Biochemist: A tryptophan on one of the target's helices, with an arginine next door and a histidine a turn away, marks this site. The target is an IclR-type helix-turn-helix domain-containing protein from Sphingomonas, and the binder is a nanobody, numbered sequentially.

Target: MLPKELFAEPGWDLLLELFVADSNGHRLTARDVSDRANIPPTVLSRWLIHLTEIGFIVGDGDGNLDDLLTLSGKALDSIESVMSKANDLREAVS

Starting nanobody: EVQLVESGGGLVQAGGSLRLSCVASGIISSNDPMAWYRQPPGNERDWVATIFPIGTLYADSVKGRFTVSRDNAKNTLYLQMNSLEPEDTATYYCWDLNNDIWGQGTLVTVSS

Co-folded model of the target and the binder:
């Protein structure tokens, strides 16, 4: 299975888009993510609220689609950990 | 129409274990992320865990003690709770984020 197929899901796609942008020194707005990941606005809004509540996104408390989204350090560590475990499982079964 | 029903709650001594179940009455994709939340008596809901197809995110307060799993053949999400503390006392809810569906909850009481 290709890695993208394992990750094809609105919430995870959102996290990956922000993660990749951060790795390149960039920040994305909610509008940018919606366009890049093709996520319906109502689903995206629900995920942003959830991610803000659990401390994964900081600095976007008013829900403005054009505000920049910032991943927390906790989010970056957690995403890397999940990706590392997924790669390990794939390699172990090959 | 999809409904989520939690079960498995009850009274347990501190240090004990429980496994909660969240059964869907409709079709839930194995790719649908699910979350566990809990609401301590008289307080707001606290996040416990969110499961994605590739892995699970845990709140710091439960990491290492709680494990989420799912059995797609049974349309069931599980929360294995070990090393329970009185502070884990709460009504536990499962949530299907993409569809915005909540269960009715199951009460867990941890006594000292």
């Amino acid at each position: 299975m290709l890695p993208k197929e394992l990750f094809a899901e609105p919430g995870w796609d959102l996290l990956l888009e922000l993660f990749v942008a951060d790795s390149n020194g960039h920040r994305l707005t909610a509008r940018d993510v919606s366009d890049r990941a093709n996520i319906p606005p109502t689903v995206l809004s629900r995920w942003l609220i959830h991610l803000t509540e659990i401390g994964f996104i900081v600095g976007d408390g008013d829900g403005n689609l054009d505000d920049l989204l910032t991943l927390s350090g906790k989010a970056l560590d957690s995403i890397e950990s999940v990706m590392s475990k997924a790669n390990d499982l794939r390699e172990a079964v090959s | 129409e999809v409904q989520l029903v939690e079960s498995g709650g009850g009274l347990v001594q501190a240090g004990g274990s429980l496994r909660l179940s969240c059964v869907a009455s409709g079709i839930i994709s194995s790719n649908d992320p699910m979350a566990w939340y809990r609401q301590p008596p008289g307080n707001e809901r606290d996040w416990v865990a969110t499961i994605f197809p590739i892995g699970t995110l845990y709140a710091d307060s439960v990491k290492g003690r709680f494990t989420v799993s799912r059995d797609n053949a049974k349309n069931t999400l599980y929360l294995q709770m070990n090393s329970l503390e009185p502070e884990d006392t709460a009504t536990y809810y499962c949530w299907d984020l993409n569809n915005d569906i909540w269960g009715q909850g199951t009460l867990v009481t941890v006594s000292s």

Structural biologist: That is the target's Trp47, between its Arg46 and His50. All the structures and binding effects here come from computation, not laboratory measurement. Each trial changes the parent, meaning the best nanobody so far.

Biochemist: What happens with I54L and N98I?

Structural biologist: The binder's Ile54, in CDR2, lies against the target's Leu6, Trp12 and Val82. Asn98, in CDR3, hydrogen-bonds to target Glu9 and Trp47 and makes a backbone bond with Arg46. The modelled interaction gets weaker, and no reliable pose emerges. Isoleucine has no side-chain amide for hydrogen bonding, though either change could be responsible.

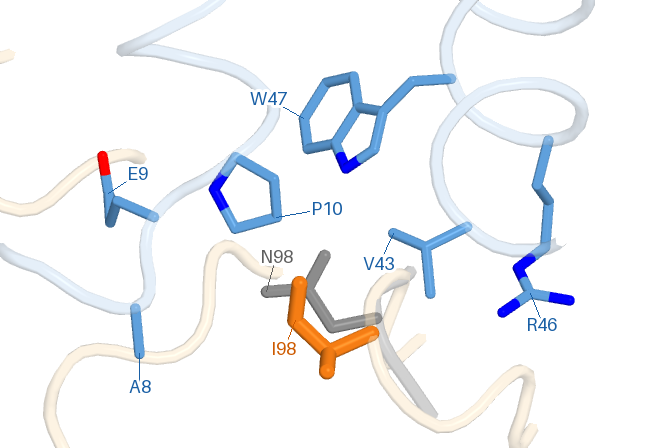
N98I near target Glu9, Arg46 and Trp47, with the old side chain gray, the new one orange and target residues blue. In every panel, a dashed line is a polar contact in that particular model; the text counts only contacts that most of the models share.

Biochemist: And F52I with N98T?

Structural biologist: Phe52, in CDR2, rests against the target's Gly11, Trp12, Leu15 and Trp47, while Asn98 makes the bonds just described. This variant is predicted to bind more weakly, and its placement is uncertain. Threonine is polar, but may be too short to stand in for asparagine.

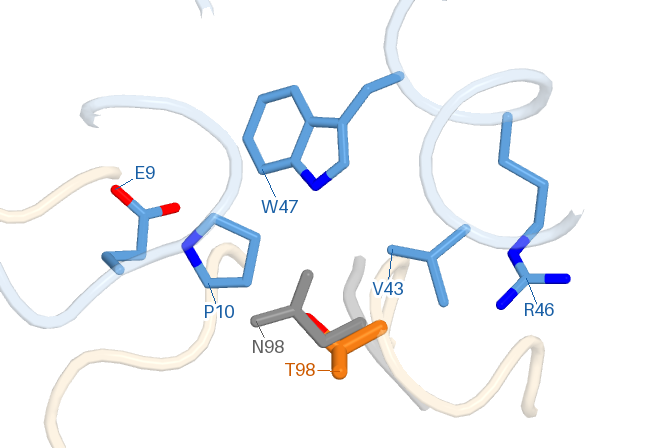
N98T beside target Glu9, Arg46 and Trp47.

Biochemist: How about T50V, G55Y and L97E together?

Structural biologist: In CDR2, Thr50 hydrogen-bonds to the target's His50 and Gly55 grazes its Val82. In CDR3, Leu97 covers target Trp47 and His50 and has a backbone bond with Arg46. The modelled interaction gets much weaker, with no dependable pose. Removing a hydroxyl, adding bulk and putting a charge against aromatic rings are all plausible costs.

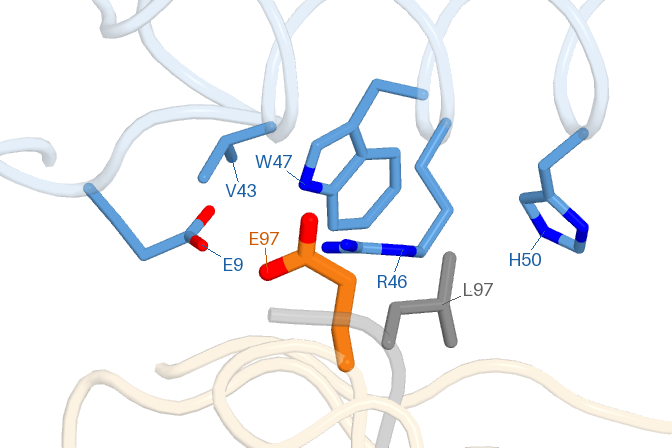
L97E laid onto the parent's pose, near target Arg46, Trp47 and His50.

Biochemist: What do P33R, F52W and G55Y do?

Structural biologist: Pro33, in CDR1, touches the target's Glu9 and Trp47, Phe52 contacts that same tryptophan, and Gly55 skims target Val82. The design is predicted to bind far more weakly and cannot be placed with confidence. All three side chains grow, so I suspect crowding.

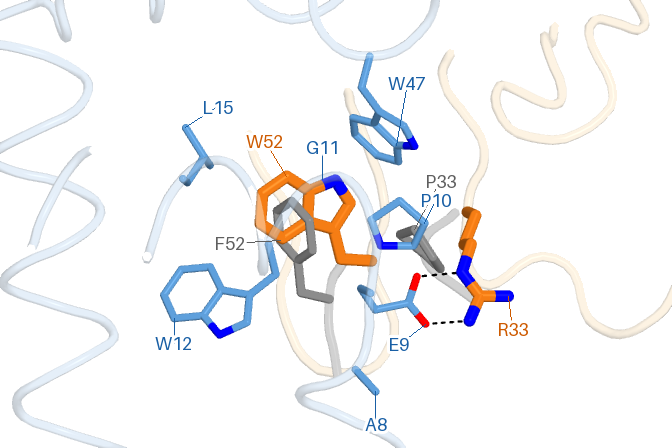
F52W and P33R near target Glu9, Trp12 and Trp47.

Biochemist: What about F52Q and D100V?

Structural biologist: Phe52 has its mostly nonpolar surroundings, and Asp100, in CDR3, lies against the target's Arg46. The modelled interaction gets much weaker, leaving the pose unresolved. Glutamine probably suits that greasy patch poorly, and valine removes a negative charge beside an arginine.

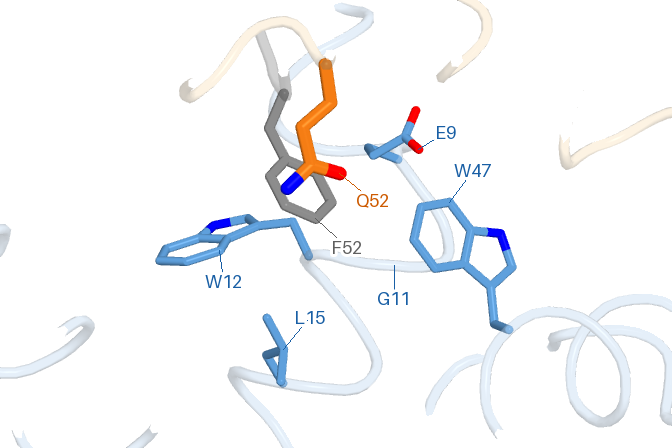
F52Q among target Trp12, Leu15 and Trp47.

Biochemist: Take P53G with N98E.

Structural biologist: Pro53, in CDR2, only brushes the target's Leu6, whereas Asn98 bonds with its Glu9, Arg46 and Trp47. The variant is predicted to bind more weakly, again without a trustworthy pose. Glutamate could repel target Glu9, and glycine could loosen the loop.

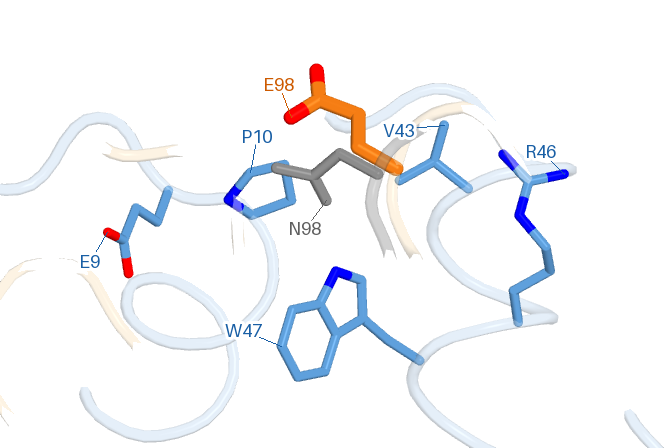
N98E near target Glu9, Arg46 and Trp47.

Biochemist: And N98H with N99L?

Structural biologist: Asn98 has those same partners, while its CDR3 neighbor Asn99 makes no lasting contact with the target. The modelled interaction gets weaker, and the arrangement is uncertain. Histidine can hydrogen-bond, but its ring may not reproduce asparagine's geometry.

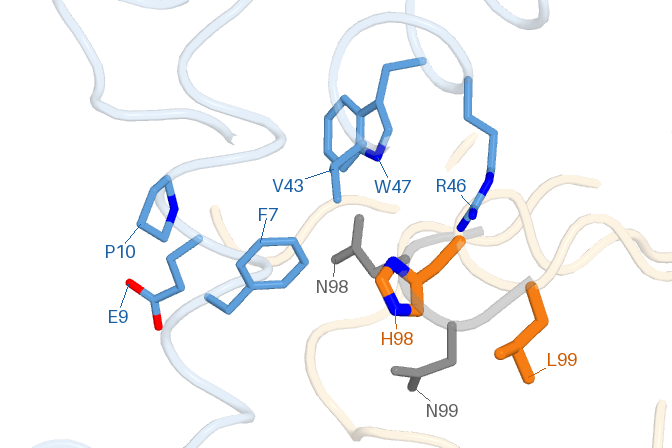
N98H and N99L near target Glu9, Arg46 and Trp47.

Biochemist: How do P33A and L97I fare?

Structural biologist: Pro33 touches the target's Glu9 and Trp47, and Leu97 its Arg46, Trp47 and His50. The modelled interaction gets stronger, so this becomes the parent. Ala33 keeps proline's contacts and adds a backbone hydrogen bond with target Glu9, plausibly because alanine has the backbone NH that proline lacks. Ile97 keeps the backbone bond and leans against target Arg46 and Trp47. The binder's Thr50 also reaches target Trp47, and Pro53 meets Glu9. The two changes cannot be credited separately.

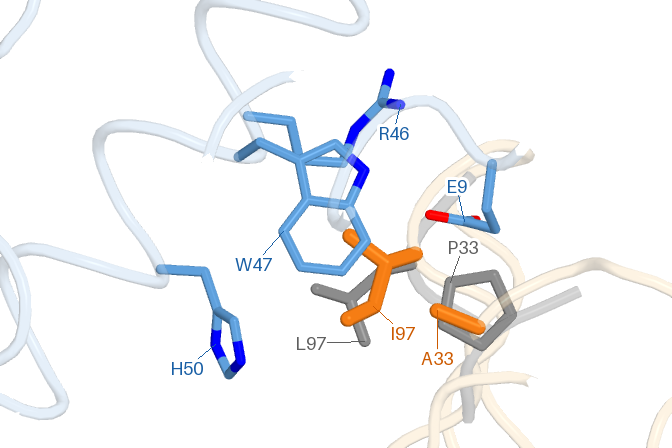
L97I and P33A with target Glu9, Arg46, Trp47 and His50.

Biochemist: From that parent, what about F52I and I97S?

Structural biologist: Phe52 and Ile97 both contact the target's Trp47, with Phe52 also reaching its Trp12 and Leu15, and Ile97 its Arg46. This pair is predicted to bind much more weakly, and no convincing pose is found. Shrinking both probably leaves the tryptophan poorly covered.

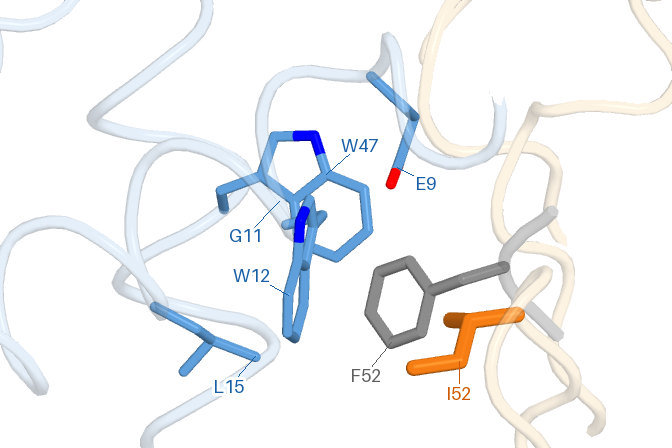
F52I near target Trp12, Leu15 and Trp47.

Biochemist: And P53V with L57I?

Structural biologist: Pro53 now rests against the target's Glu9, and Leu57, also in CDR2, against its Phe56. The design is predicted to bind more tightly, and both changes are carried forward. Val53 gains a backbone hydrogen bond with target Glu9, and Ile57 still meets Phe56. However, Ala33 loses its bond to that glutamate, and the binder's own Trp47 loses touch with target His50. Replacing proline may again free a useful NH, but with one bond traded for another, the contacts don't fully explain the gain.

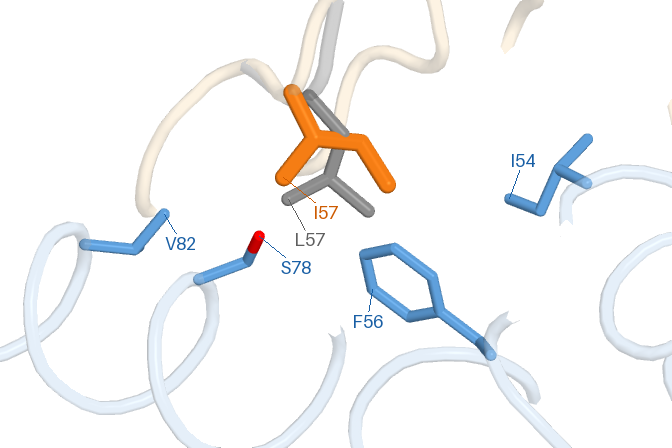
L57I near target Ile54, Phe56 and Val82.

Biochemist: What follows from N31M and I97M?

Structural biologist: Asn31, in CDR1, lightly touches the target from Leu6 to Glu9, and Ile97 lies against its Arg46 and Trp47. The modelled interaction gets much weaker. Met31 has no persistent contact, while Met97 keeps the backbone bond and lies against target Trp47 and His50. Flexible methionine may fit less snugly than isoleucine, though such modest differences hardly account for the large drop.

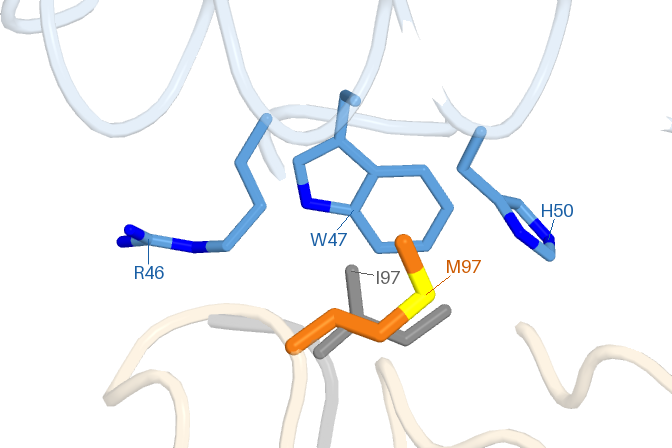
I97M beside target Arg46, Trp47 and His50.

Biochemist: How about T50S and I54V?

Structural biologist: Thr50 bonds to the target's His50 and touches its Trp47. The binder's Ile54 now meets target Trp12, Val82 and Ala86. The variant is predicted to bind more weakly. Ser50 keeps the hydrogen bond but leaves the tryptophan, and Val54 no longer reaches target Ala86, although Ile57 picks up target Ser78. Each change removes a carbon, so thinner nonpolar contact is a likely cause.

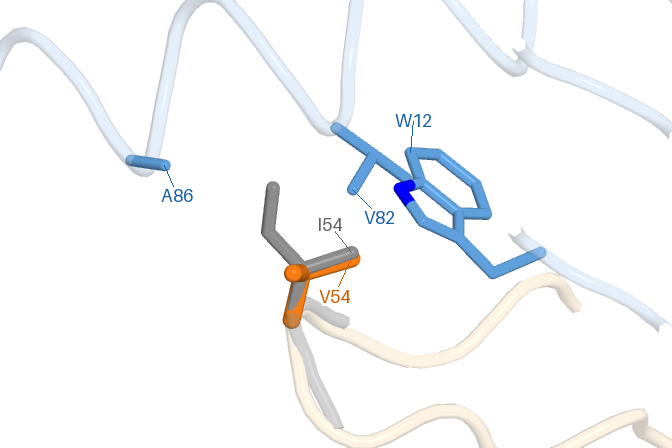
I54V with target Trp12, Val82 and Ala86.

Biochemist: And T50S paired with N99L?

Structural biologist: Thr50 contacts the target's His50 and Trp47, and Asn99 just grazes its Arg46. The modelled interaction is essentially unchanged, so the parent stays. Ser50 holds the histidine bond, and Leu99 finds no steady partner. The pose shifts: the binder's Trp47, Val53 and Ile54 gain target Glu53, Trp12 and Phe56, respectively, while Phe52 loses target Glu9 and Trp12, and Val53 loses its backbone bond. These may cancel out. Serine seems tolerable, which points tentatively to I54V in the previous trial.

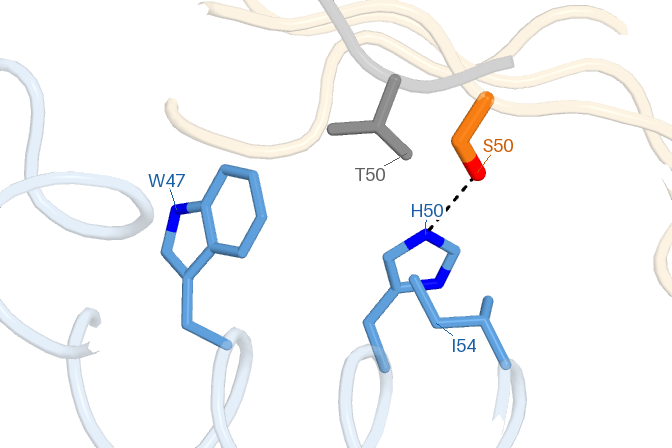
T50S near target Trp47, His50 and Ile54.

Biochemist: What about I51T and N98L?

Structural biologist: Ile51, in CDR2, has no consistent target contact. In this parent, Asn98 touches the target's Pro10, hydrogen-bonds to its Trp47 and keeps the backbone bond with Arg46. The modelled interaction gets weaker. Thr51 stays out of contact. Leu98 retains the backbone bond and meets target Val43, but gives up Pro10 and the tryptophan bond. Losing the amide is a likely cost, though Thr51 could disturb the nanobody's own fold.

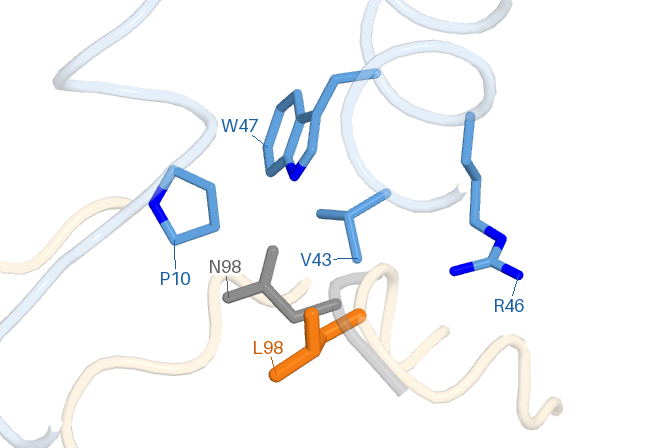
N98L among target Pro10, Val43, Arg46 and Trp47.

Biochemist: Suppose T50S and N99L come with F52L.

Structural biologist: Thr50 and Asn99 start as before, and Phe52 spans the target's Glu9, Gly11, Trp12, Leu15 and Trp47. This design is predicted to bind more tightly and becomes the parent. Ser50 still bonds to target His50, Leu99 remains free, and Leu52 contacts only target Trp47. The pose shifts, so Ser30 in CDR1 hydrogen-bonds to target Glu9 while Val53 loses its bond there. The binder's Trp47 gains target Glu53, and Asp32 comes close to Glu9, a like charge.

Since the other two changes were neutral together, F52L appears to make the difference in this background. Leucine may let the nanobody settle differently while staying nonpolar. Size alone is an unlikely explanation, as both F52I variants were predicted to bind more weakly, albeit with other changes.

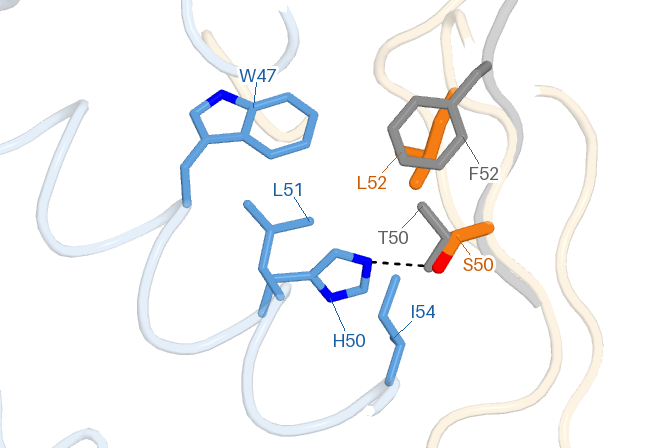
F52L and T50S near target Trp47 and His50, with the old binder laid onto the new pose.

Biochemist: What happens with I57L and I97L?

Structural biologist: Ile57 touches the target's Phe56. Ile97 now covers its Trp47 and His50, with the usual backbone bond to Arg46. The modelled interaction gets much weaker. Both leucines keep those contacts, so the direct partners don't explain it. Elsewhere, Ser30 loses its bond to target Glu9, Asp32 moves away from it, and Val53 leaves target Trp12. Val53 regains its Glu9 bond, and the binder's Ile54 reaches target Ile79. Isoleucine's branching near the backbone may help position the loops.

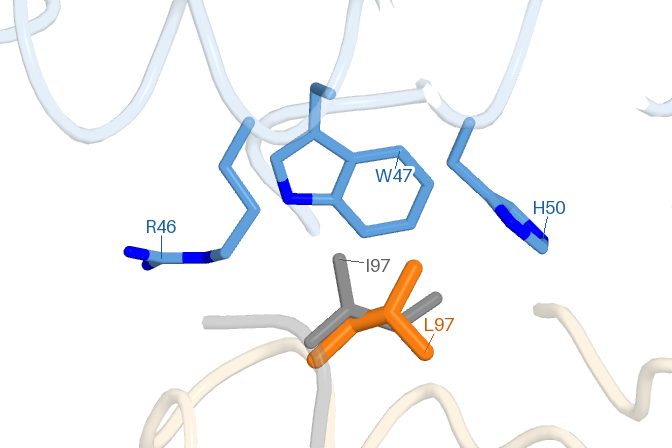
I97L beside target Arg46, Trp47 and His50.

Biochemist: And D32N with N98I?

Structural biologist: Asp32, in CDR1, sits near the target's similarly charged Glu9, and Asn98 engages its Pro10, Arg46 and Trp47. The variant is predicted to bind more weakly. Asn32 only skims the glutamate, while Ile98 keeps Pro10 and the backbone bond but loses the hydrogen bond to the tryptophan. That loss may outweigh any relief of repulsion.

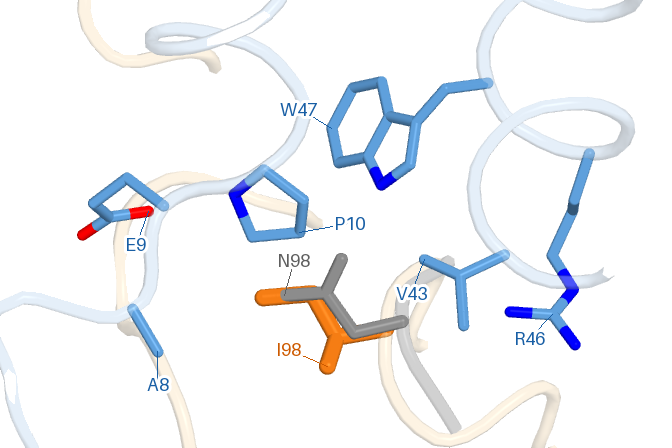
N98I near target Pro10, Arg46 and Trp47.

Biochemist: Which design comes out best?

Structural biologist: The one carrying P33A, T50S, F52L, P53V, L57I, L97I and N99L. It is predicted to bind far more tightly than the starting nanobody, with a confidently modelled interface.

Final nanobody: EVQLVESGGGLVQAGGSLRLSCVASGIISSNDAMAWYRQPPGNERDWVASILVIGTIYADSVKGRFTVSRDNAKNTLYLQMNSLEPEDTATYYCWDINLDIWGQGTLVTVSS

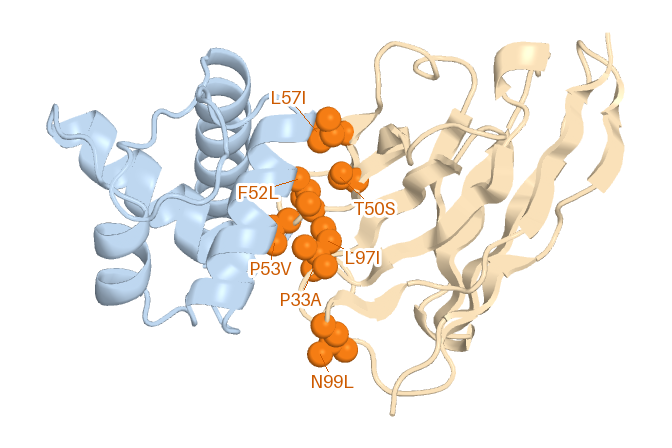
The whole final complex, with the target pale blue, the binder pale orange and side chains that differ from the start as orange spheres.

Biochemist: So what does this target want from a binder?

Structural biologist: The predictions favor compact nonpolar side chains around the target's Trp47, here Ala33, Leu52 and Ile97, plus Asn98 to hydrogen-bond with it. Every variant replacing that asparagine fares worse, though always alongside another change. Target His50 suits a hydroxyl at binder position 50, with the framework's Tyr37 bonding to both His50 and Glu53. Target Arg46 takes Trp95 against it, backbone bonds from positions 97 and 98, and a salt bridge from Asp100.

The binder's Val53, Ile54 and Ile57 cover the nonpolar patch of target Trp12, Phe56 and Val82, and Ser30 gives target Glu9 a hydrogen-bond partner. The predictions lean against adding bulk at binder positions 33, 52 and 55 together, against polar or charged residues at 52 and 97, and against treating leucine and isoleucine as interchangeable.